Student: The target is a GAF domain-containing protein from Gammaproteobacteria.

Target sequence: MFQNTTDFTLYYDNKPEYYQSLVAQLSALLSIERDPVTNMAQTSAFIFQSIPELNWAGFYLNDKDTQLKLGPFQGKVACVHIPFGRGVCGSVAQTREAVCVNNVHQFEGHIACDSASNAEIVIPIIVDDKLIGVLDIDSPKVDRFTNEDVAGMELLVASFIEATQI

Starting minibinder sequence: SESPLQRDFREQARRLVAFIAALTSSKEEARELFRKRYELYARVARKQLRSERTRREFLRIMREEFRKRFG

Predicted complex (target, then binder):
Amino acid sequence: MFQNTTDFTLYYDNKPEYYQSLVAQLSALLSIERDPVTNMAQTSAFIFQSIPELNWAGFYLNDKDTQLKLGPFQGKVACVHIPFGRGVCGSVAQTREAVCVNNVHQFEGHIACDSASNAEIVIPIIVDDKLIGVLDIDSPKVDRFTNEDVAGMELLVASFIEATQI
Amino acid sequence: SESPLQRDFREQARRLVAFIAALTSSKEEARELFRKRYELYARVARKQLRSERTRREFLRIMREEFRKRFG
């Protein structure tokens, strides 16, 4: 049974240790179903509940190799379509490199889907040499994320890919 | 010079190695944790990347970055 963590002291004191625990928890949470829609929904909710100071966590899915389309998520309503190359998500879809942006308003080509978002991590999801989509994590706090958050998110995505039939 | 793909692999490897360094207090602990994370990435790379050569290159870069940091 999954239990939501409410003690964020370890997150702020030792992010790597915190993420190590989250990786184990996510792997267990996703162990009973391999369906991609289910596991994206659970992963979005798990991240949103487990990482403090987020205002959005979710997936955008590759739509015909020209744009991203909104997938399972937590947070406020969002852009439904994001062309490749536009915004942080669209840029990652094009380059296939994870990006951490500490002030999205300084990012060239930023798309203001949620005007409250100020920091963002986007991780590409690649299967069989194809872009399946991206995981997108937003915070209303400038400078919210560090490379430790990026590494942690990459491990969570790896766990998601391993657990899911995609 | 490295290709864009190799640079991305190297950045991922560097983040993982820094992550391991923050979690461990000895070379032996780092090796144990690296082995576990390496095995996860190896399994996942089989799903992500069709080319065996590309998968081997990713794993080579991970080992290289670990060795640079921990010997």
């Amino acid at each position: 049974m999954f239990q939501n963590t409410t003690d964020f002291t370890l997150y702020y004191d030792n992010k790597p240790e915190y993420y190590q625990s989250l990786v184990a928890q996510l792997s267990a949470l996703l162990s009973i179903e391999r369906d991609p829609v289910t596991n994206m929904a659970q992963t979005s909710a798990f991240i949103f509940q487990s990482i403090p100071e987020l205002n959005w966590a979710g997936f955008y899915l590759n739509d015909k190799d020209t744009q991203l389309k909104l997938g399972p998520f937590q947070g406020k309503v969002a852009c439904v379509h994001i062309p490749f190359g536009r915004g942080v998500c669209g840029s990652v879809a094009q380059t296939r490199e994870a990006v951490c942006v500490n002030n999205v308003h300084q990012f060239e080509g930023h798309i203001a889907c949620d005007s409250a978002s100020n920091a963002e991590i986007v991780i590409p999801i690649i299967v069989d040499d194809k872009l399946i989509g991206v995981l997108d994590i937003d915070s209303p706090k400038v400078d919210r994320f560090t490379n430790e958050d990026v590494a942690g998110m990459e491990l969570l995505v790896a766990s998601f890919i391993e657990a899911t039939q995609i | 010079s490295e290709s864009p793909l190799q640079r991305d692999f190297r950045e991922q490897a560097r983040r993982l190695v820094a992550f391991i360094a923050a979690l461990t207090s000895s070379k032996e602990e780092a090796r144990e944790l690296f082995r576990k994370r390496y095995e996860l990435y190896a399994r996942v790379a089989r799903k992500q990347l069709r080319s065996e050569r590309t998968r081997r290159e990713f794993l080579r870069i991970m080992r290289e970055e670990f060795r640079k940091r921990f010997g």

Tutor: Every structure and every change in binding described here is a prediction, not a measurement.

Student: What does R50A do to the starting binder?

Tutor: Computed binding goes down sharply. In the parent, loop residue R50 lies against the target's D128 and D129, forming a salt bridge with the first and a backbone hydrogen bond to the second. Alanine cannot pair with an acid, which may explain the loss, although the mutant has no reliable docked structure to confirm it. R50 stays.

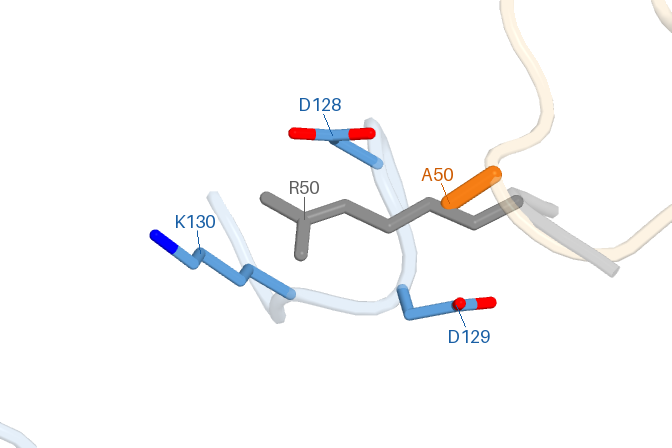
R50A overlaid on the parent's pose near target D128, D129 and K130, with the old side chain gray, the new one orange and target residues blue. In every panel, a dashed line is a polar contact in that particular model; some don't hold up in repeat predictions, and the text doesn't count them.

Student: What about its neighbor, with S51Q?

Tutor: The modelled interaction gets much weaker. S51, in the same loop, only grazes the target's D129, and the glutamine mutant cannot be placed with confidence. So slight a contact does not explain so large a loss. Serine is retained.

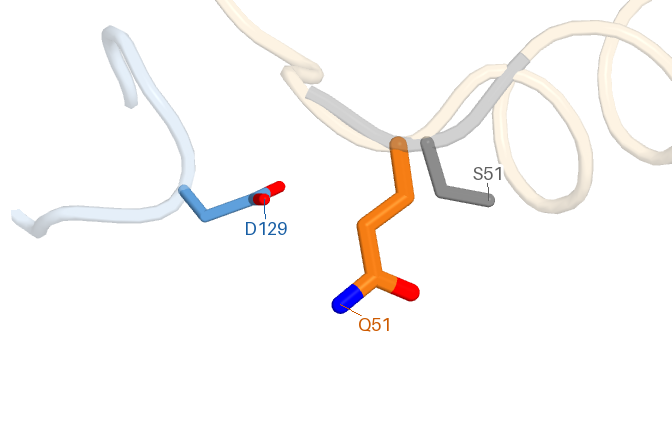
S51Q superimposed on the parent's pose beside target D129.

Student: How does L40F/Q48M fare?

Tutor: Computed binding goes down. Both positions are in the binder's second helix. L40 rests on the target's A158, while Q48 sits against target I126 and I161 and makes backbone hydrogen bonds with D128 and D129. The mutant's placement is uncertain, and neither substitution can be blamed separately. The parent is unchanged.

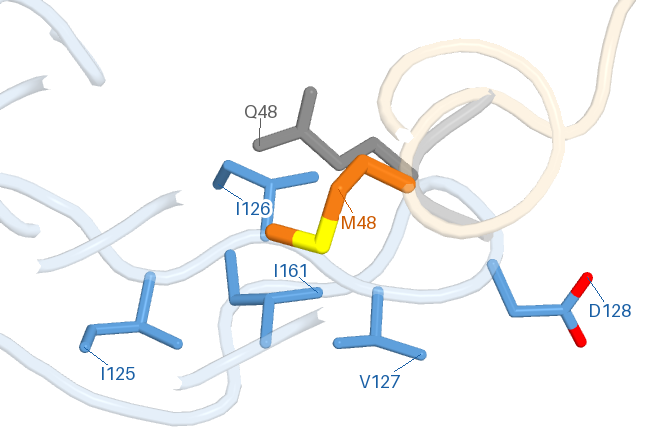
Q48M overlaid on the parent's pose among target I125, I126, V127, D128 and I161.

Student: What happens with E11R?

Tutor: Computed binding goes up by a large margin. E11, in the first helix, has no consistent contact with the target, whereas R11 forms a salt bridge with the target's E97. The likely benefit is that a negative side chain near an acidic patch becomes a long, positive one able to reach it. This mutant becomes the parent.

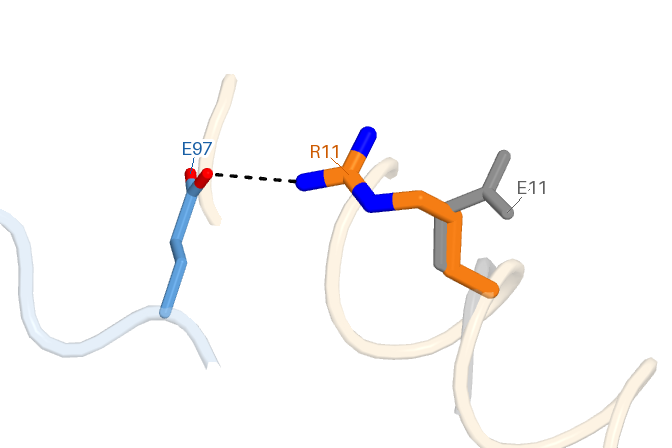
E11R with target E97.

Student: And V44A on that parent?

Tutor: It makes the modelled interaction far weaker. From the second helix, V44 nestles against the target's A158, I161 and E162. Removing its two methyl groups probably leaves a gap between the helices, though the mutant's binding position is too uncertain to show one. Valine stays.

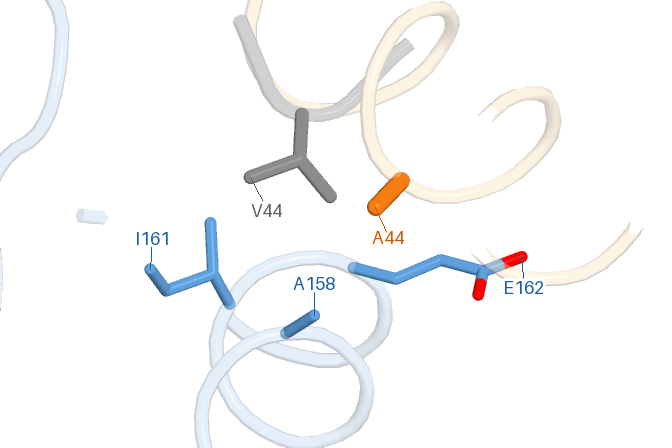
V44A with target A158, I161 and E162.

Student: What does D8R do?

Tutor: Computed binding stays about the same. D8, in the first helix, sits against the target's E97, putting like charges together. R8 instead lies along target R96 and E97 and hydrogen bonds to the backbone of T95 and R96. Elsewhere, the binder's Q12 and Y41 gain contacts and its A22 loses one. The chemistry looks more favorable but brings no clear predicted benefit, so the parent keeps D8.

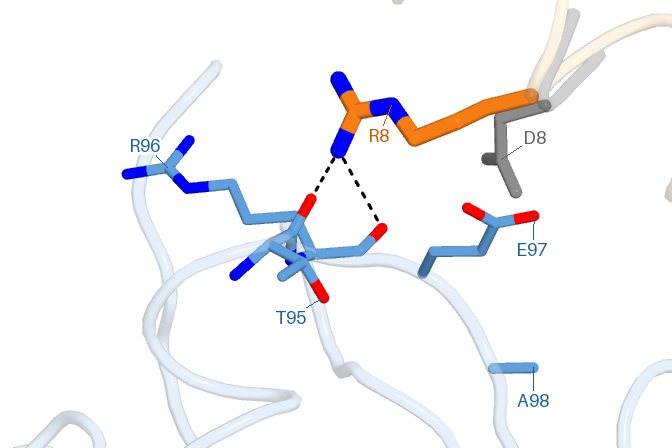
D8R beside target T95, R96, E97 and A98.

Student: How about L23A?

Tutor: Computed binding drops steeply. L23, toward the end of the first helix, covers the target's P16, E17 and Q20. This parent seems to depend on that packing, which alanine is too short to supply, but there is no trustworthy structure of the mutant complex to check. The substitution is set aside.

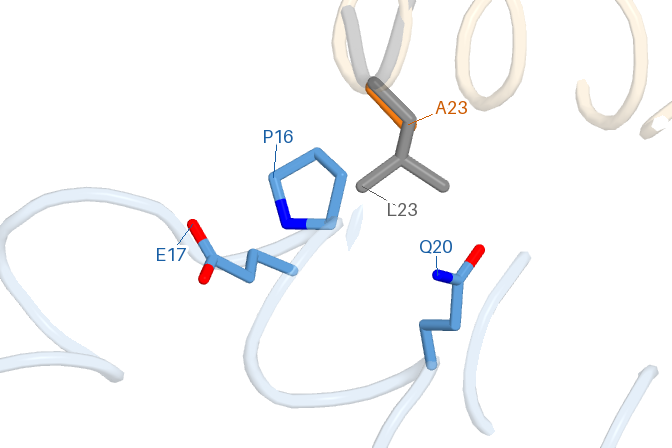
L23A superimposed on the parent's pose near target P16, E17 and Q20.

Student: What comes of S51Y?

Tutor: The modelled interaction weakens greatly. Tyrosine, like serine, only brushes the target's D129. The binder's R50 comes near the like-charged target K130, but its Q12 and K47 gain contacts, so the contacts offer no clear explanation. Since glutamine also fares badly, the loop may need a small residue here. S51 remains.

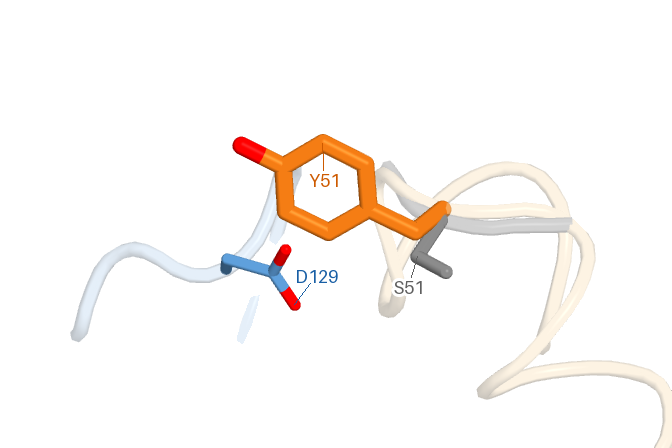
S51Y next to target D129.

Student: And L40V?

Tutor: Computed binding goes down a long way. L40 presses against the target's A158 and E162, which valine hardly reaches. Both side chains are hydrophobic, so leucine's extra length probably matters, and valine's branching close to the backbone is also less suited to a helix. The parent keeps leucine.

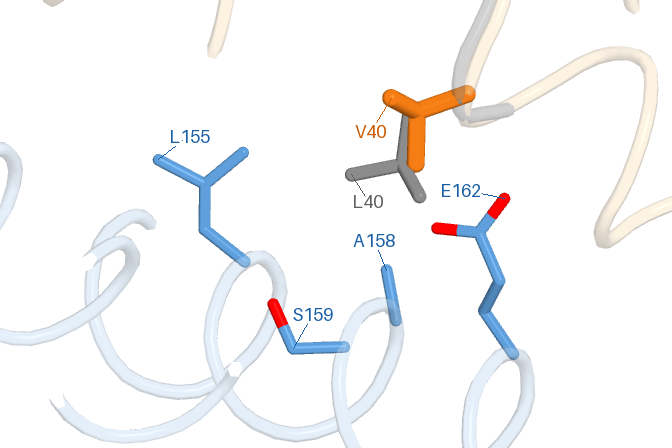
L40V facing target L155, A158, S159 and E162.

Student: What is the result of D8R/R37Y?

Tutor: The modelled interaction gets much stronger. R8 again replaces the like-charge pairing at target E97 with packing and hydrogen bonds to the backbone of T95 and R96. In the second helix, R37 only skims the target's Q20, V23 and L155, whereas Y37 settles onto L155, a suitable hydrophobic partner for an aromatic ring. D8R alone makes little difference to this same parent, which points to the tyrosine, either by itself or in concert with R8. Both substitutions are carried forward.

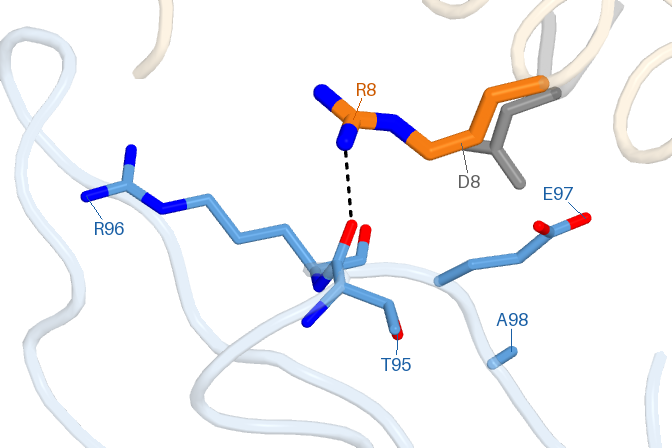
The D8R substitution of D8R/R37Y, with target T95, R96, E97 and A98.

Student: What about R15W/R43Y?

Tutor: Computed binding falls heavily. In the parent, R15 on the first helix lies on target V150 and forms a salt bridge with E154, while R43 on the second forms one with target E162. W15 contacts V150 and A151, and Y43 contacts E162, but both bridges vanish, as do contacts made by the binder's R8, Q12 and L16. Aromatic packing apparently cannot replace the charge pairs, though each substitution's share is unknown. Both arginines stay.

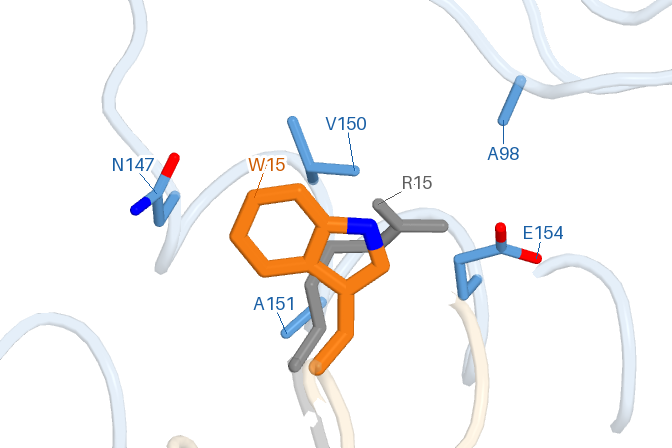
R15W among target A98, N147, V150, A151 and E154.

Student: And R15E by itself?

Tutor: The modelled interaction is far weaker. Glutamate gives up the packing on target V150 and puts a negative charge beside E154, where the salt bridge was. The binder's Q12 gains a hydrogen bond to E154, but its L16 comes away from target L155. With the previous mutant, this suggests that position 15 needs a positive charge. R15 is kept.

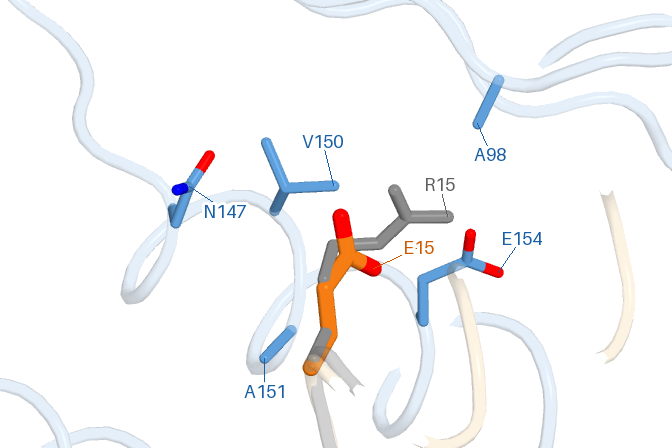
R15E with target V150, A151, E154 and their neighbors.

Student: How does A22Y turn out?

Tutor: Computed binding goes down greatly. A22, in the first helix, touches the target's P16. Tyrosine keeps that contact, adds one with target N14 and hydrogen bonds to the backbone of D13. These additions do not account for the loss; perhaps the ring is too bulky to fit comfortably. Alanine stays.

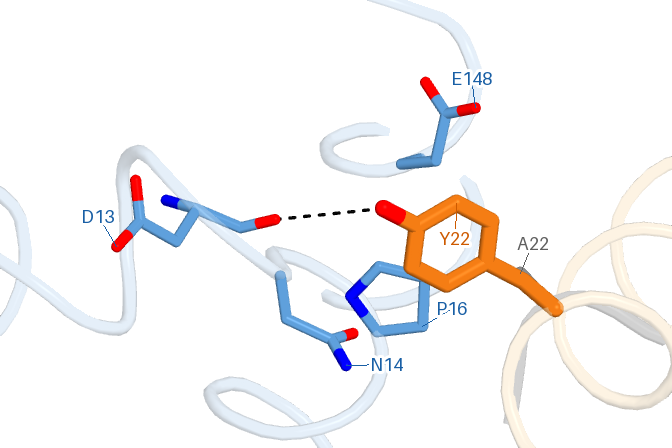
A22Y near target D13, N14, P16 and E148.

Student: What does Y41V do?

Tutor: It weakens the modelled interaction severely. Y41 extends from the second helix onto the target's L155 and A158, while valine makes no lasting contact. The shorter side chain presumably leaves part of that hydrophobic patch uncovered, and the parent retains tyrosine.

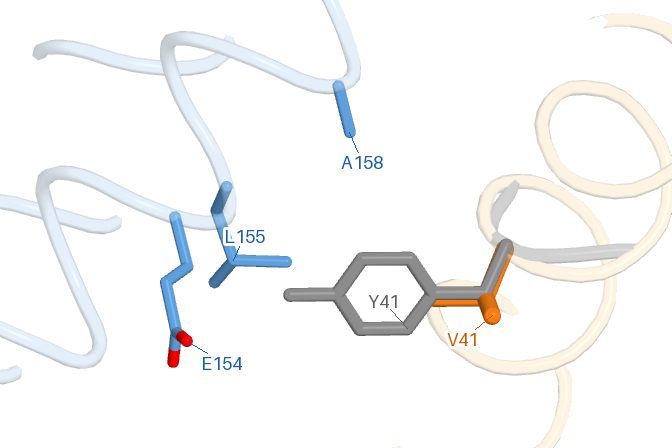
Y41V opposite target E154, L155 and A158.

Student: And A22I?

Tutor: Computed binding goes down, though less than with tyrosine. Isoleucine keeps alanine's contact with target P16 and also reaches E148. Both larger residues touch more of the target and do worse, which suggests there is little room at this position. The parent is unchanged.

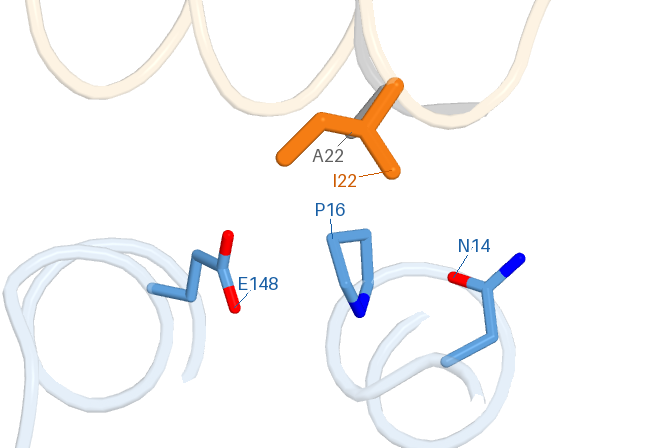
A22I beside target N14, P16 and E148.

Student: What does L23A do in the current parent?

Tutor: The modelled interaction gets far stronger. Where leucine covers target P16, E17 and Q20, alanine only grazes P16 and Q20, but the binder's L33 and Y37 now both meet Q20. Its R11 adds packing against target E97, while R8 loses the hydrogen bond to target T95 and A22 leaves P16.

The same substitution is very costly in the earlier parent, which differs only in lacking D8R/R37Y. A plausible reading is that removing leucine lets the second helix close in on Q20, and that this pays off when Y37 is there to take up the contact. This mutant is the new parent.

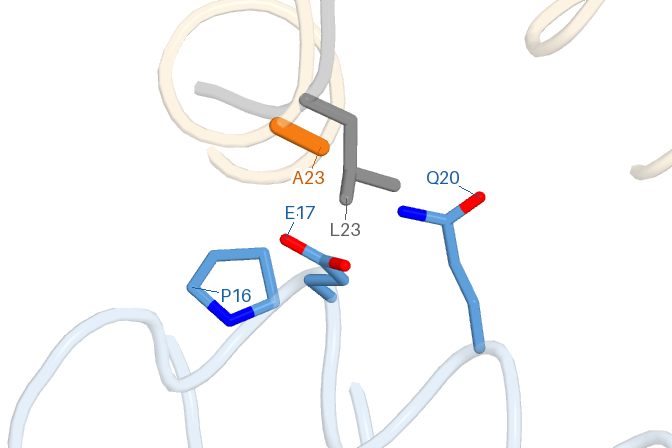
L23A with target P16, E17 and Q20.

Student: How does L33F/L40A compare?

Tutor: Computed binding is much lower. In the second helix, F33 contacts target Q20 as leucine does, but A40 loses hold of target A158. The binder's L16 and Y37 also slip off target L155 and Q20, respectively, although A23 gains contact with P16. A cost from shortening L40 would agree with L40V, but the phenylalanine may contribute too. Neither is kept.

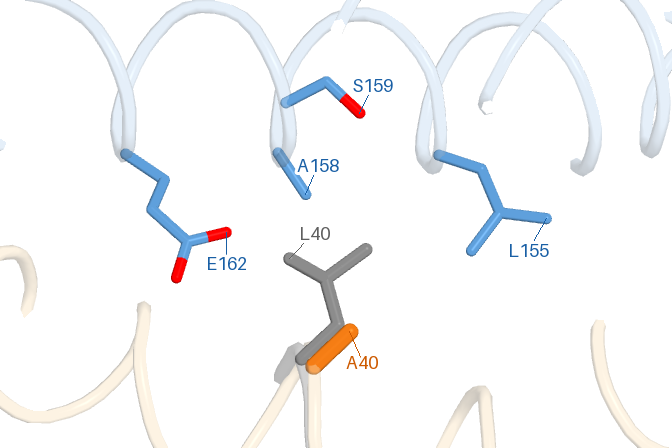
L40A facing target L155, A158, S159 and E162.

Student: What about K47V?

Tutor: The modelled interaction is essentially unchanged. K47, late in the second helix, hydrogen bonds to the backbone of target I161 and T164 but lies near the positive target R34. Valine loses both those bonds and the like-charge pairing, adds packing on target V127, and preserves the I161 contact and the backbone bond with D128. The gains and losses may cancel. K47 stays.

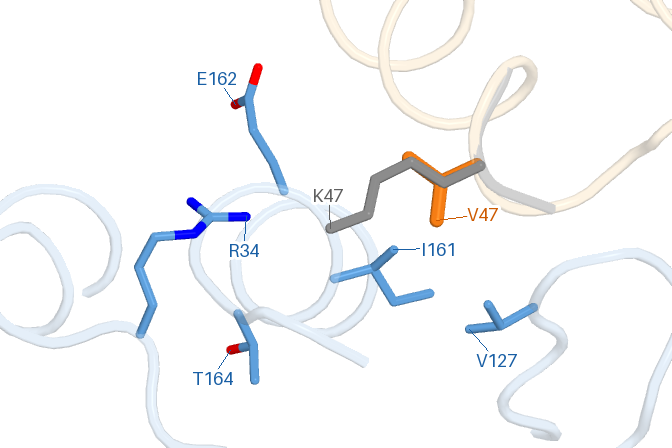
K47V among target R34, V127, I161, E162 and T164.

Student: And E28R?

Tutor: Computed binding holds about level. Neither glutamate nor arginine at this second-helix position makes a stable target contact, which is probably why reversing the charge matters so little. The binder's R8 regains its hydrogen bond to target T95 without evident benefit. The parent keeps E28.

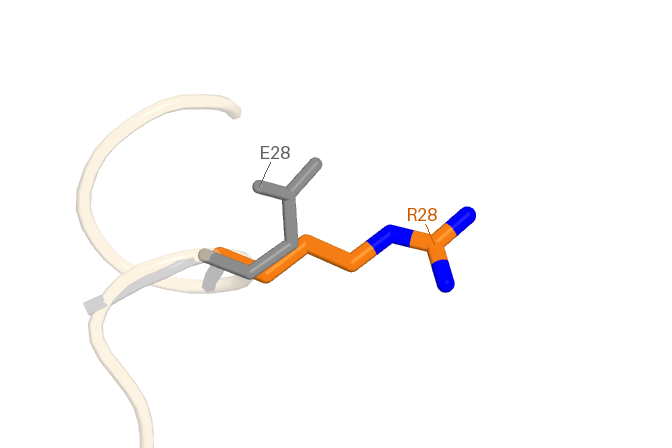
E28R, with no target residue close enough to be drawn.

Student: Which design is best overall?

Tutor: The one carrying D8R/E11R/L23A/R37Y. Its computed binding is far above that of the starting design, and its interface is predicted with confidence.

Final sequence: SESPLQRRFRRQARRLVAFIAAATSSKEEARELFRKYYELYARVARKQLRSERTRREFLRIMREEFRKRFG

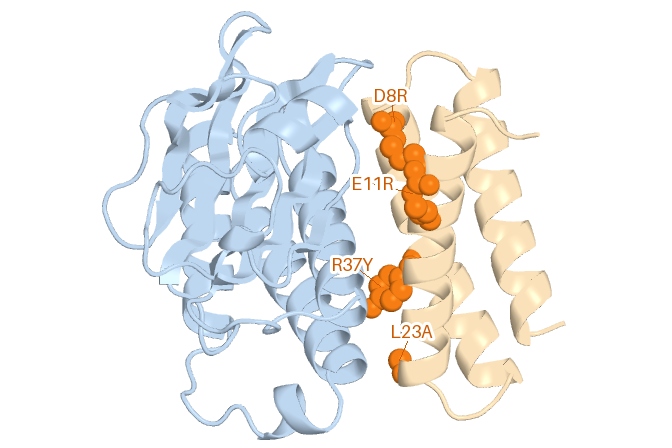
The whole final complex, with the target pale blue, the binder pale orange and the side chains that differ from the start as orange spheres.

Student: So what does this target want from a binder?

Tutor: The predictions favor hydrophobic packing bordered by positive charges that reach the target's acids. The binder's R11, R15, R43 and R50 pair with target E97, E154, E162 and D128, respectively, although no single substitution isolates R43. Along the target helix bearing L155, A158 and I161, they favor tyrosines at binder positions 37 and 41, leucine at 40 and valine at 44. The binder's F19 and Q48 also sit in the modelled interface, with their individual contributions untested, and position 47 accepts either lysine or valine.

Small side chains are preferred at binder positions 22 and 51, and alanine at 23 is favored only in the parent carrying D8R/R37Y. The predictions argue against shortening the side chains at 40, 41 and 44, giving up the salt bridges, placing an acid opposite target E154, or adding bulk simply because it touches more of the target.